A phenylalanine in a loop stood out at this site on a FLYWCH-type domain-containing protein from Trichinella. In the starting model, a nanobody (VHH) gathered CDR1 and CDR2 side chains around its ring, while CDR3 lay against the target's strands and other loops.

Target sequence: MADNLHLVLNNRNNYNLVYEGRVHFLKHTNFEEKQWVCSHVRSGCRGTVYTNLEVSTVSRTEPHAETCTADDSVLYKIEKRNTLKRRAGEETKPVPQIYREESSIASTNVETAGQFPPFKTVKSAMYRSRAKRFS

Starting nanobody: EVQLVESGGGLVQPGGSLTLSCAASGSSIINYLVAWYRQAPGKKRELVAGINSRRITKYMDSVKGRFTISRDNAKNSVYLQMNSLRAEDTAVYYCAAVGISPRLVGLRYWGQGTLVTVSS

Modelled complex:
Amino acid sequence: MADNLHLVLNNRNNYNLVYEGRVHFLKHTNFEEKQWVCSHVRSGCRGTVYTNLEVSTVSRTEPHAETCTADDSVLYKIEKRNTLKRRAGEETKPVPQIYREESSIASTNVETAGQFPPFKTVKSAMYRSRAKRFS
Amino acid sequence: EVQLVESGGGLVQPGGSLTLSCAASGSSIINYLVAWYRQAPGKKRELVAGINSRRITKYMDSVKGRFTISRDNAKNSVYLQMNSLRAEDTAVYYCAAVGISPRLVGLRYWGQGTLVTVSS
């Protein structure tokens, strides 16, 4: 099964797994599979995804708590925040210009226009990323 | 990037022994699970033996007691000692390294393979 498995970087440059609108942390790797637990495990969600070692197929799952709501846009939001942070750290153009360029691209697609992160929610992360390139 | 090169394959009589080596370069394999696979003509690739970063091992049933996997992190290498070889052990043997830390989680690297032929 080439499922909707997506590896995304978090703020510490570790990979998390996005699967069916939920974020998961790597818990264990054995010789056959990787075990991924829901990001809300500390809140009591026991949702679990087991993947092959390459993280290309799902072998089995355990259900999320009923209170753990899937967000079909979570992958998009994470990927856009990561793109904004990457560009801020790699490019010399002003941070607000980078944001406007990415926001403008998102506004040409009706399904994504309302999901793009507001500037105030990413501004600090973008400037922190910029500051790191000079350290 | 990890690059893997297998060596030690060859022609051997039934009952004989060979040592396969998997030399890694480019990066340390200390945070990798390393495993040997084999593929005989017309068959699917199958796991033979694996060793994780804490040197815990796993073997397929047909090789238990005959094969021993080991790792030397200082030499960035993994070895497969194959004893009491049988005709059914004839295959191309591949070394693979699998990332096990959250920074390496999606990474799997393969060597090019080394041929082992068990024939009288």

All structures and binding changes here were computed, not measured, and reflect how a structure prediction rated each variant's interface. Numbering is sequential along each chain and follows no antibody scheme. Each trial made substitutions in the best nanobody so far, called the reference, and was compared with it.

In trial 1, p.Gly99His raised computed binding and became the reference. This CDR3 position kept its backbone hydrogen bond to target Lys34. Elsewhere, binder Leu33 gained packing against target Asn30, and binder Val105 lost its packing against target Lys34. The histidine added no contact of its own, so it may have helped by restricting a loop that glycine left flexible.

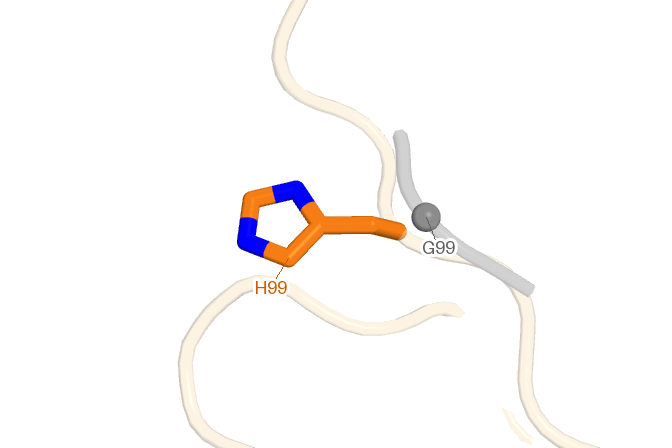
Close-up of p.Gly99His, with the old side chain gray and the new one orange; target residues, blue in close-ups, are too distant to be drawn here. In every panel, a dashed line is a polar contact in that particular model; the text goes by what most predictions agree on, which may be fewer bonds.

Trial 2, p.Arg103Leu, gave a large predicted loss. The CDR3 arginine had hydrogen-bonded to the backbone of target Arg12, and the leucine variant could not be placed reliably. A leucine side chain cannot form that bond and probably suited this polar target loop poorly.

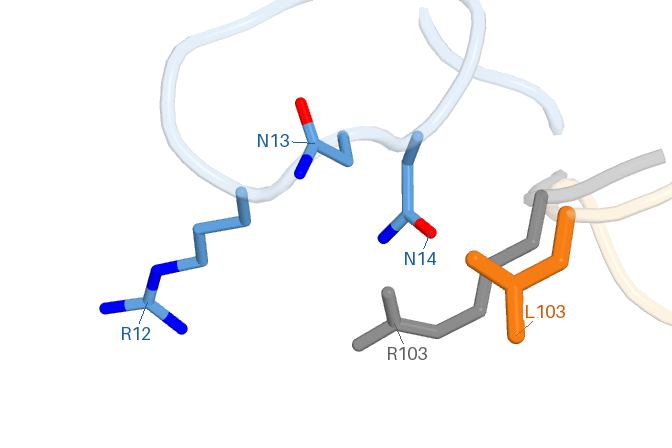
The p.Arg103Leu substitution beside target Arg12, Asn13 and Asn14.

With p.Pro102Glu in trial 3, computed binding went down sharply. The CDR3 proline had rested against target Asn14 and Leu26 and shared a backbone-to-backbone hydrogen bond with target Tyr15. No dependable complex emerged with glutamate, whose length and charge were probably hard to accommodate where the chains ran so close.

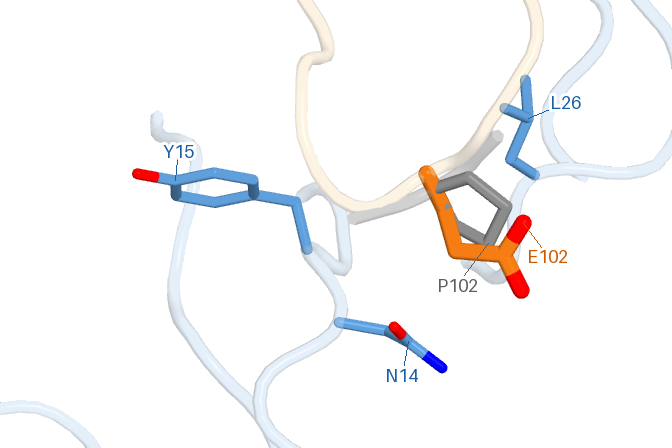
The p.Pro102Glu substitution with target Asn14, Tyr15 and Leu26.

Trial 4 tested p.Val105Lys, which came out far behind in the prediction. This CDR3 valine had sat on a hydrophobic patch formed by Leu7, Tyr15 and Trp36 of the target's strands. The variant's position was uncertain, but the cost of burying a charged amine among those side chains is a likely explanation.

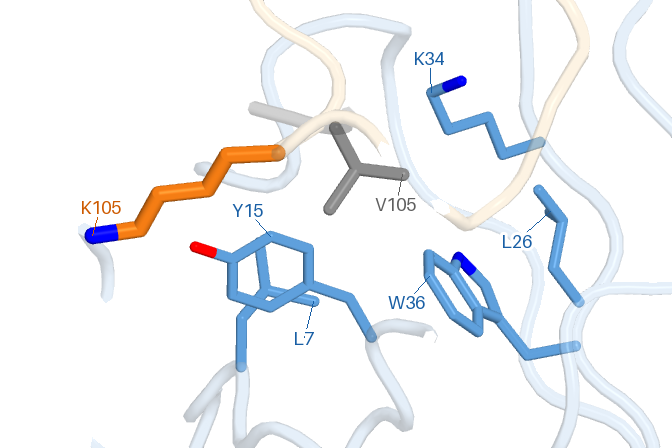
The p.Val105Lys substitution among target Leu7, Tyr15, Leu26, Lys34 and Trp36.

In trial 5, p.Thr57Phe was predicted to bind more weakly. Both residues at this CDR2 position only grazed target Phe31, so the added ring brought no real aromatic packing. Binder Val105 regained its contact with target Lys34. These contacts did not explain the loss.

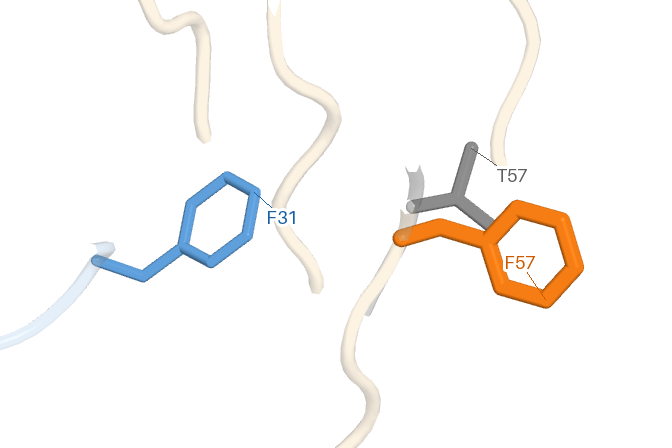
The p.Thr57Phe substitution near target Phe31.

Trial 6, p.Ile100Arg, lowered computed binding. The CDR3 isoleucine had packed against target Thr29, whereas arginine only brushed target Leu26 and Thr29. The lost packing may account for the result, and a positive charge may also have been unwelcome near target Lys34.

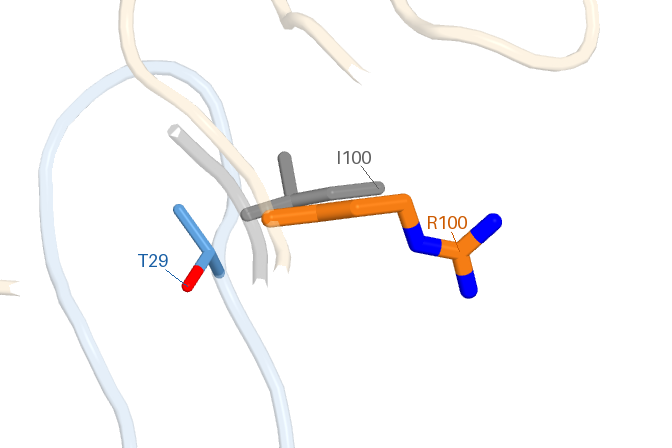
The p.Ile100Arg substitution next to target Thr29.

For p.Gly106Tyr, trial 7 returned a predicted loss. The CDR3 glycine had lain at the edge of contact with target Leu53, Glu54 and Val55, and the tyrosine variant had no well-defined placement. There may have been too little room for a ring beside that target loop.

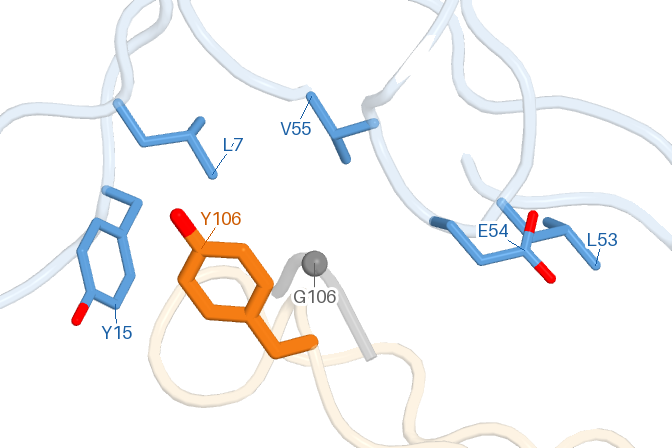
The p.Gly106Tyr substitution with target Leu7, Tyr15, Leu53, Glu54 and Val55.

Trial 8 combined p.Leu33Ile + p.Val98Asn + p.Pro102Ala, and computed binding fell steeply. In the reference, CDR1 Leu33 lay against target Thr29, Asn30 and Phe31, CDR3 Val98 against target Leu53, and CDR3 Pro102 against target Asn14 and Leu26. The variant gave no trustworthy complex. Altered branching, a polar amide and a smaller side chain could each have disturbed packing, and their effects could not be separated.

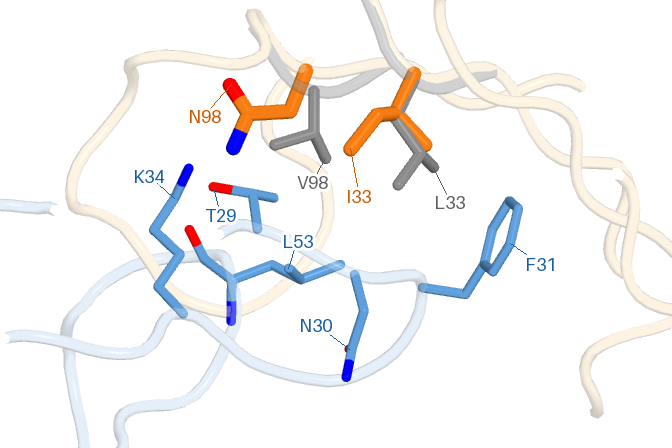
The p.Leu33Ile and p.Val98Asn substitutions, laid onto the earlier design's pose, with target Thr29, Asn30, Phe31, Lys34 and Leu53.

In trial 9, p.Pro102Tyr was predicted to bind much more weakly. The proline's packing against target Asn14 and Leu26 and its backbone bond to target Tyr15 gave way to an unsettled model. Tyrosine is uncharged, so the problem it shared with glutamate may have been size, the loss of proline's rigidity, or both.

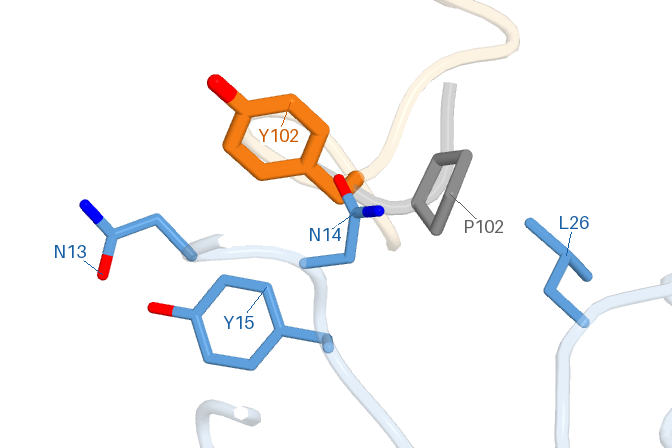
The p.Pro102Tyr substitution beside target Asn13, Asn14, Tyr15 and Leu26.

Trial 10, p.Ile30Ser + p.Ile100Glu + p.Arg103Ser, left computed binding about level and was not carried forward. CDR1 position 30 made no lasting target contact before or after. Binder Glu100 traded packing against target Thr29 for a backbone hydrogen bond to it. Binder Ser103 lost the bond to target Arg12 and only skimmed target Asn13, Asn14 and Tyr15. Arginine was thus dispensable in this combination: perhaps a small polar residue suited the spot better than leucine, or the other substitutions offset a loss.

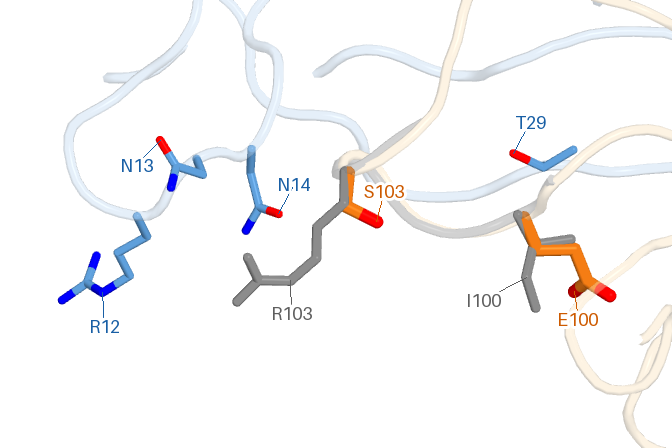
The p.Arg103Ser and p.Ile100Glu substitutions with target Arg12, Asn13, Asn14 and Thr29.

In trial 11, p.Leu33Tyr + p.Pro102Ala + p.Leu104Phe came out behind in the prediction. Binder Tyr33 still packed against target Thr29 and Asn30 and added a hydrogen bond to the Thr29 backbone, but it no longer lay against target Phe31. In the binder's CDR3, Ala102 kept the proline's contacts, position 104 still had no steady partner, and Val105 gained packing against target Lys34 and Val55. Losing the Phe31 contact or proline's stiffness may have outweighed the additions, though neither was tested alone.

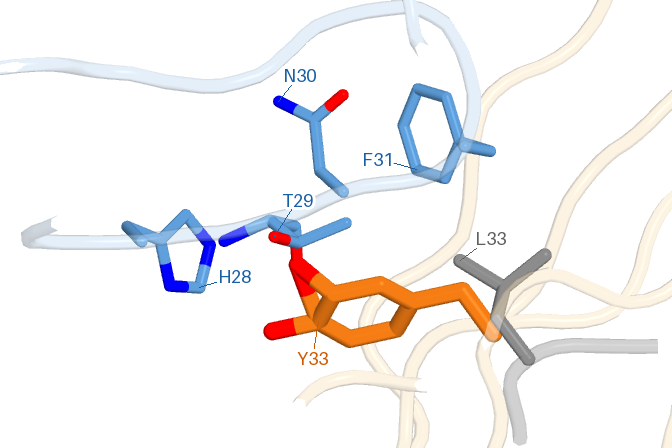
The p.Leu33Tyr substitution alongside target His28, Thr29, Asn30 and Phe31.

Trial 12 made p.Pro102Leu, for a large predicted loss. Where proline had fitted against target Asn14, Tyr15 and Leu26, leucine yielded no reliable arrangement. Hydrophobicity was apparently not enough. Of the replacements tried here, only alanine had been seen to preserve those contacts, which suggests a tight space.

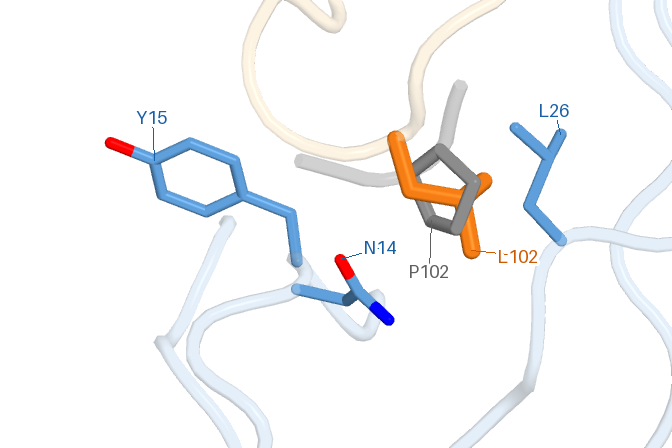
The p.Pro102Leu substitution with target Asn14, Tyr15 and Leu26.

After p.Leu33Thr in trial 13, computed binding dropped a long way. The CDR1 leucine had spanned target Thr29, Asn30 and Phe31, and with threonine the nanobody's placement became doubtful. A shorter, more polar side chain probably could not cover that stretch.

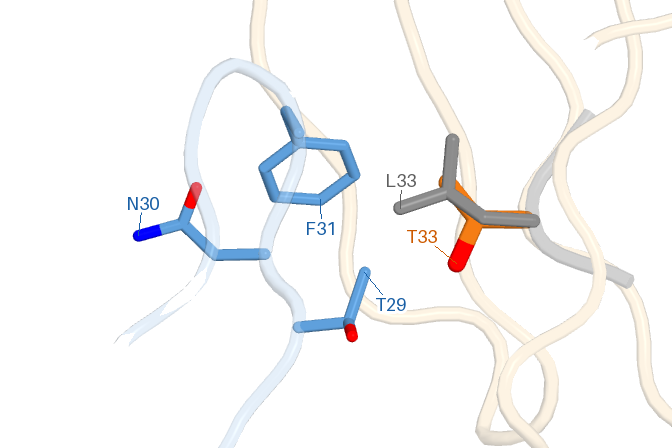
The p.Leu33Thr substitution near target Thr29, Asn30 and Phe31.

Trial 14, p.Lys58Gln, was predicted to bind more weakly. The CDR2 lysine had both leaned on target Phe31 and formed a salt bridge with target Glu32. The variant's contacts were too uncertain to read, but neutral glutamine cannot supply that charge pairing, a plausible cause of the loss.

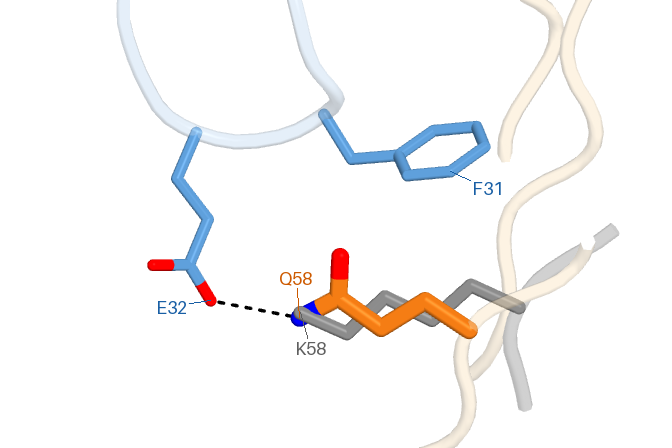
The p.Lys58Gln substitution beside target Phe31 and Glu32.

In trial 15, p.Arg108Trp finished far behind in the prediction. The CDR3 arginine had lain along target Glu54 and formed a salt bridge with it, while the tryptophan variant settled into no clear position. A bulky neutral ring was presumably a poor partner for the carboxylate.

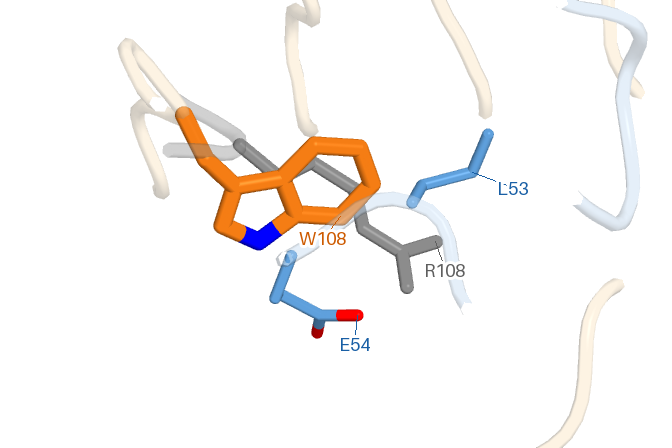
The p.Arg108Trp substitution with target Leu53 and Glu54.

Trial 16, p.Ser101Gly, gave a predicted gain and joined His99 in the reference. Serine and glycine alike made only glancing contact with target Leu26, but neighboring binder Ile100 gained a backbone hydrogen bond to target Thr29. Glycine allows backbone angles that other residues disfavor, which may have let CDR3 settle against that strand.

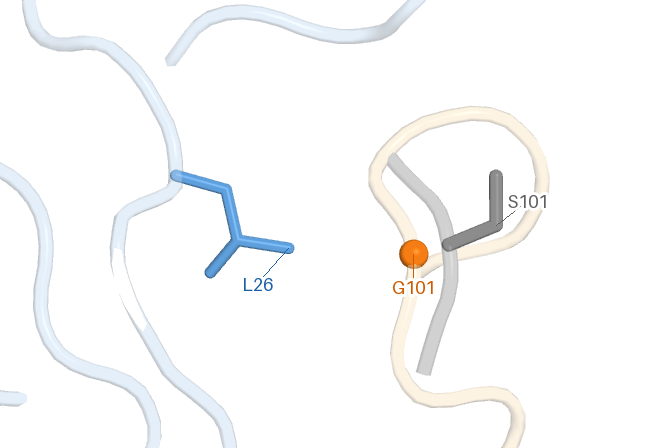
The p.Ser101Gly substitution next to target Leu26.

In trial 17, p.Asn31Gly + p.Ile100Glu + p.Leu107Lys was predicted to bind more tightly and became the reference. Binder position 31, in CDR1, had no stable target contact in either form. Binder Glu100 retained both the backbone bond and the packing with target Thr29. Binder Lys107 came just within reach of target Glu54, where leucine had made no steady contact, and binder Arg108 gained packing against target Leu53 and Glu54. Better charge matching, with lysine near target Glu54 and glutamate near target Lys34, may have helped, but no single substitution could be credited.

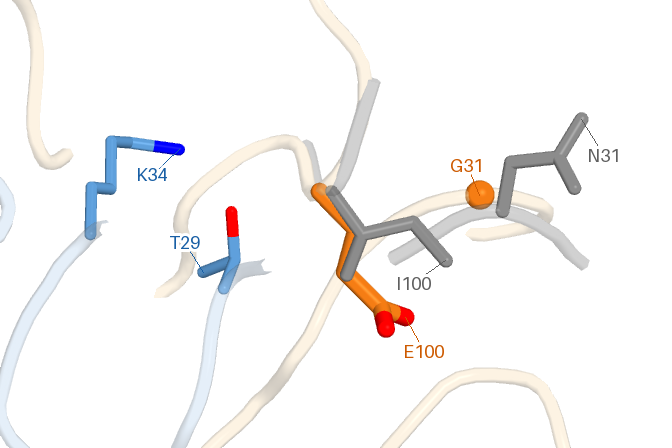
The p.Ile100Glu and p.Asn31Gly substitutions with target Thr29 and Lys34.

The best design overall carried p.Asn31Gly + p.Gly99His + p.Ile100Glu + p.Ser101Gly + p.Leu107Lys. It came out far ahead of the start in the prediction, and its interface was modelled with moderate confidence.

Final nanobody: EVQLVESGGGLVQPGGSLTLSCAASGSSIIGYLVAWYRQAPGKKRELVAGINSRRITKYMDSVKGRFTISRDNAKNSVYLQMNSLRAEDTAVYYCAAVHEGPRLVGKRYWGQGTLVTVSS

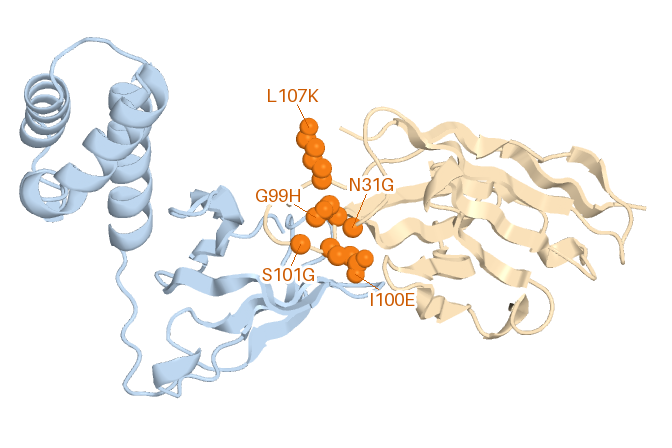
The whole final complex, with the target pale blue, the binder pale orange and side chains that differ from the start as orange spheres.

Against this target, the predictions favored a CDR3 whose backbone hydrogen-bonded to the strands, from binder positions 99, 100 and 102 to target Lys34, Thr29 and Tyr15 respectively. Histidine at binder position 99 and glycine at 101 appeared to help through loop shape. Compact nonpolar side chains were preferred there, with binder Pro102 against target Asn14 and Leu26, and binder Val105 against target Leu7 and Tyr15. Around target Phe31, the predictions favored binder Leu33 and Lys58, and they favored positive partners for the acidic residues: binder Lys58 for target Glu32 and binder Arg108 for target Glu54. Binder position 103 fared best when polar. The changes to avoid in the binder, by these predictions, were bulk at 57, 102 or 106, positive charge at 100 or 105, threonine at 33, leucine at 103, and removal of either salt bridge.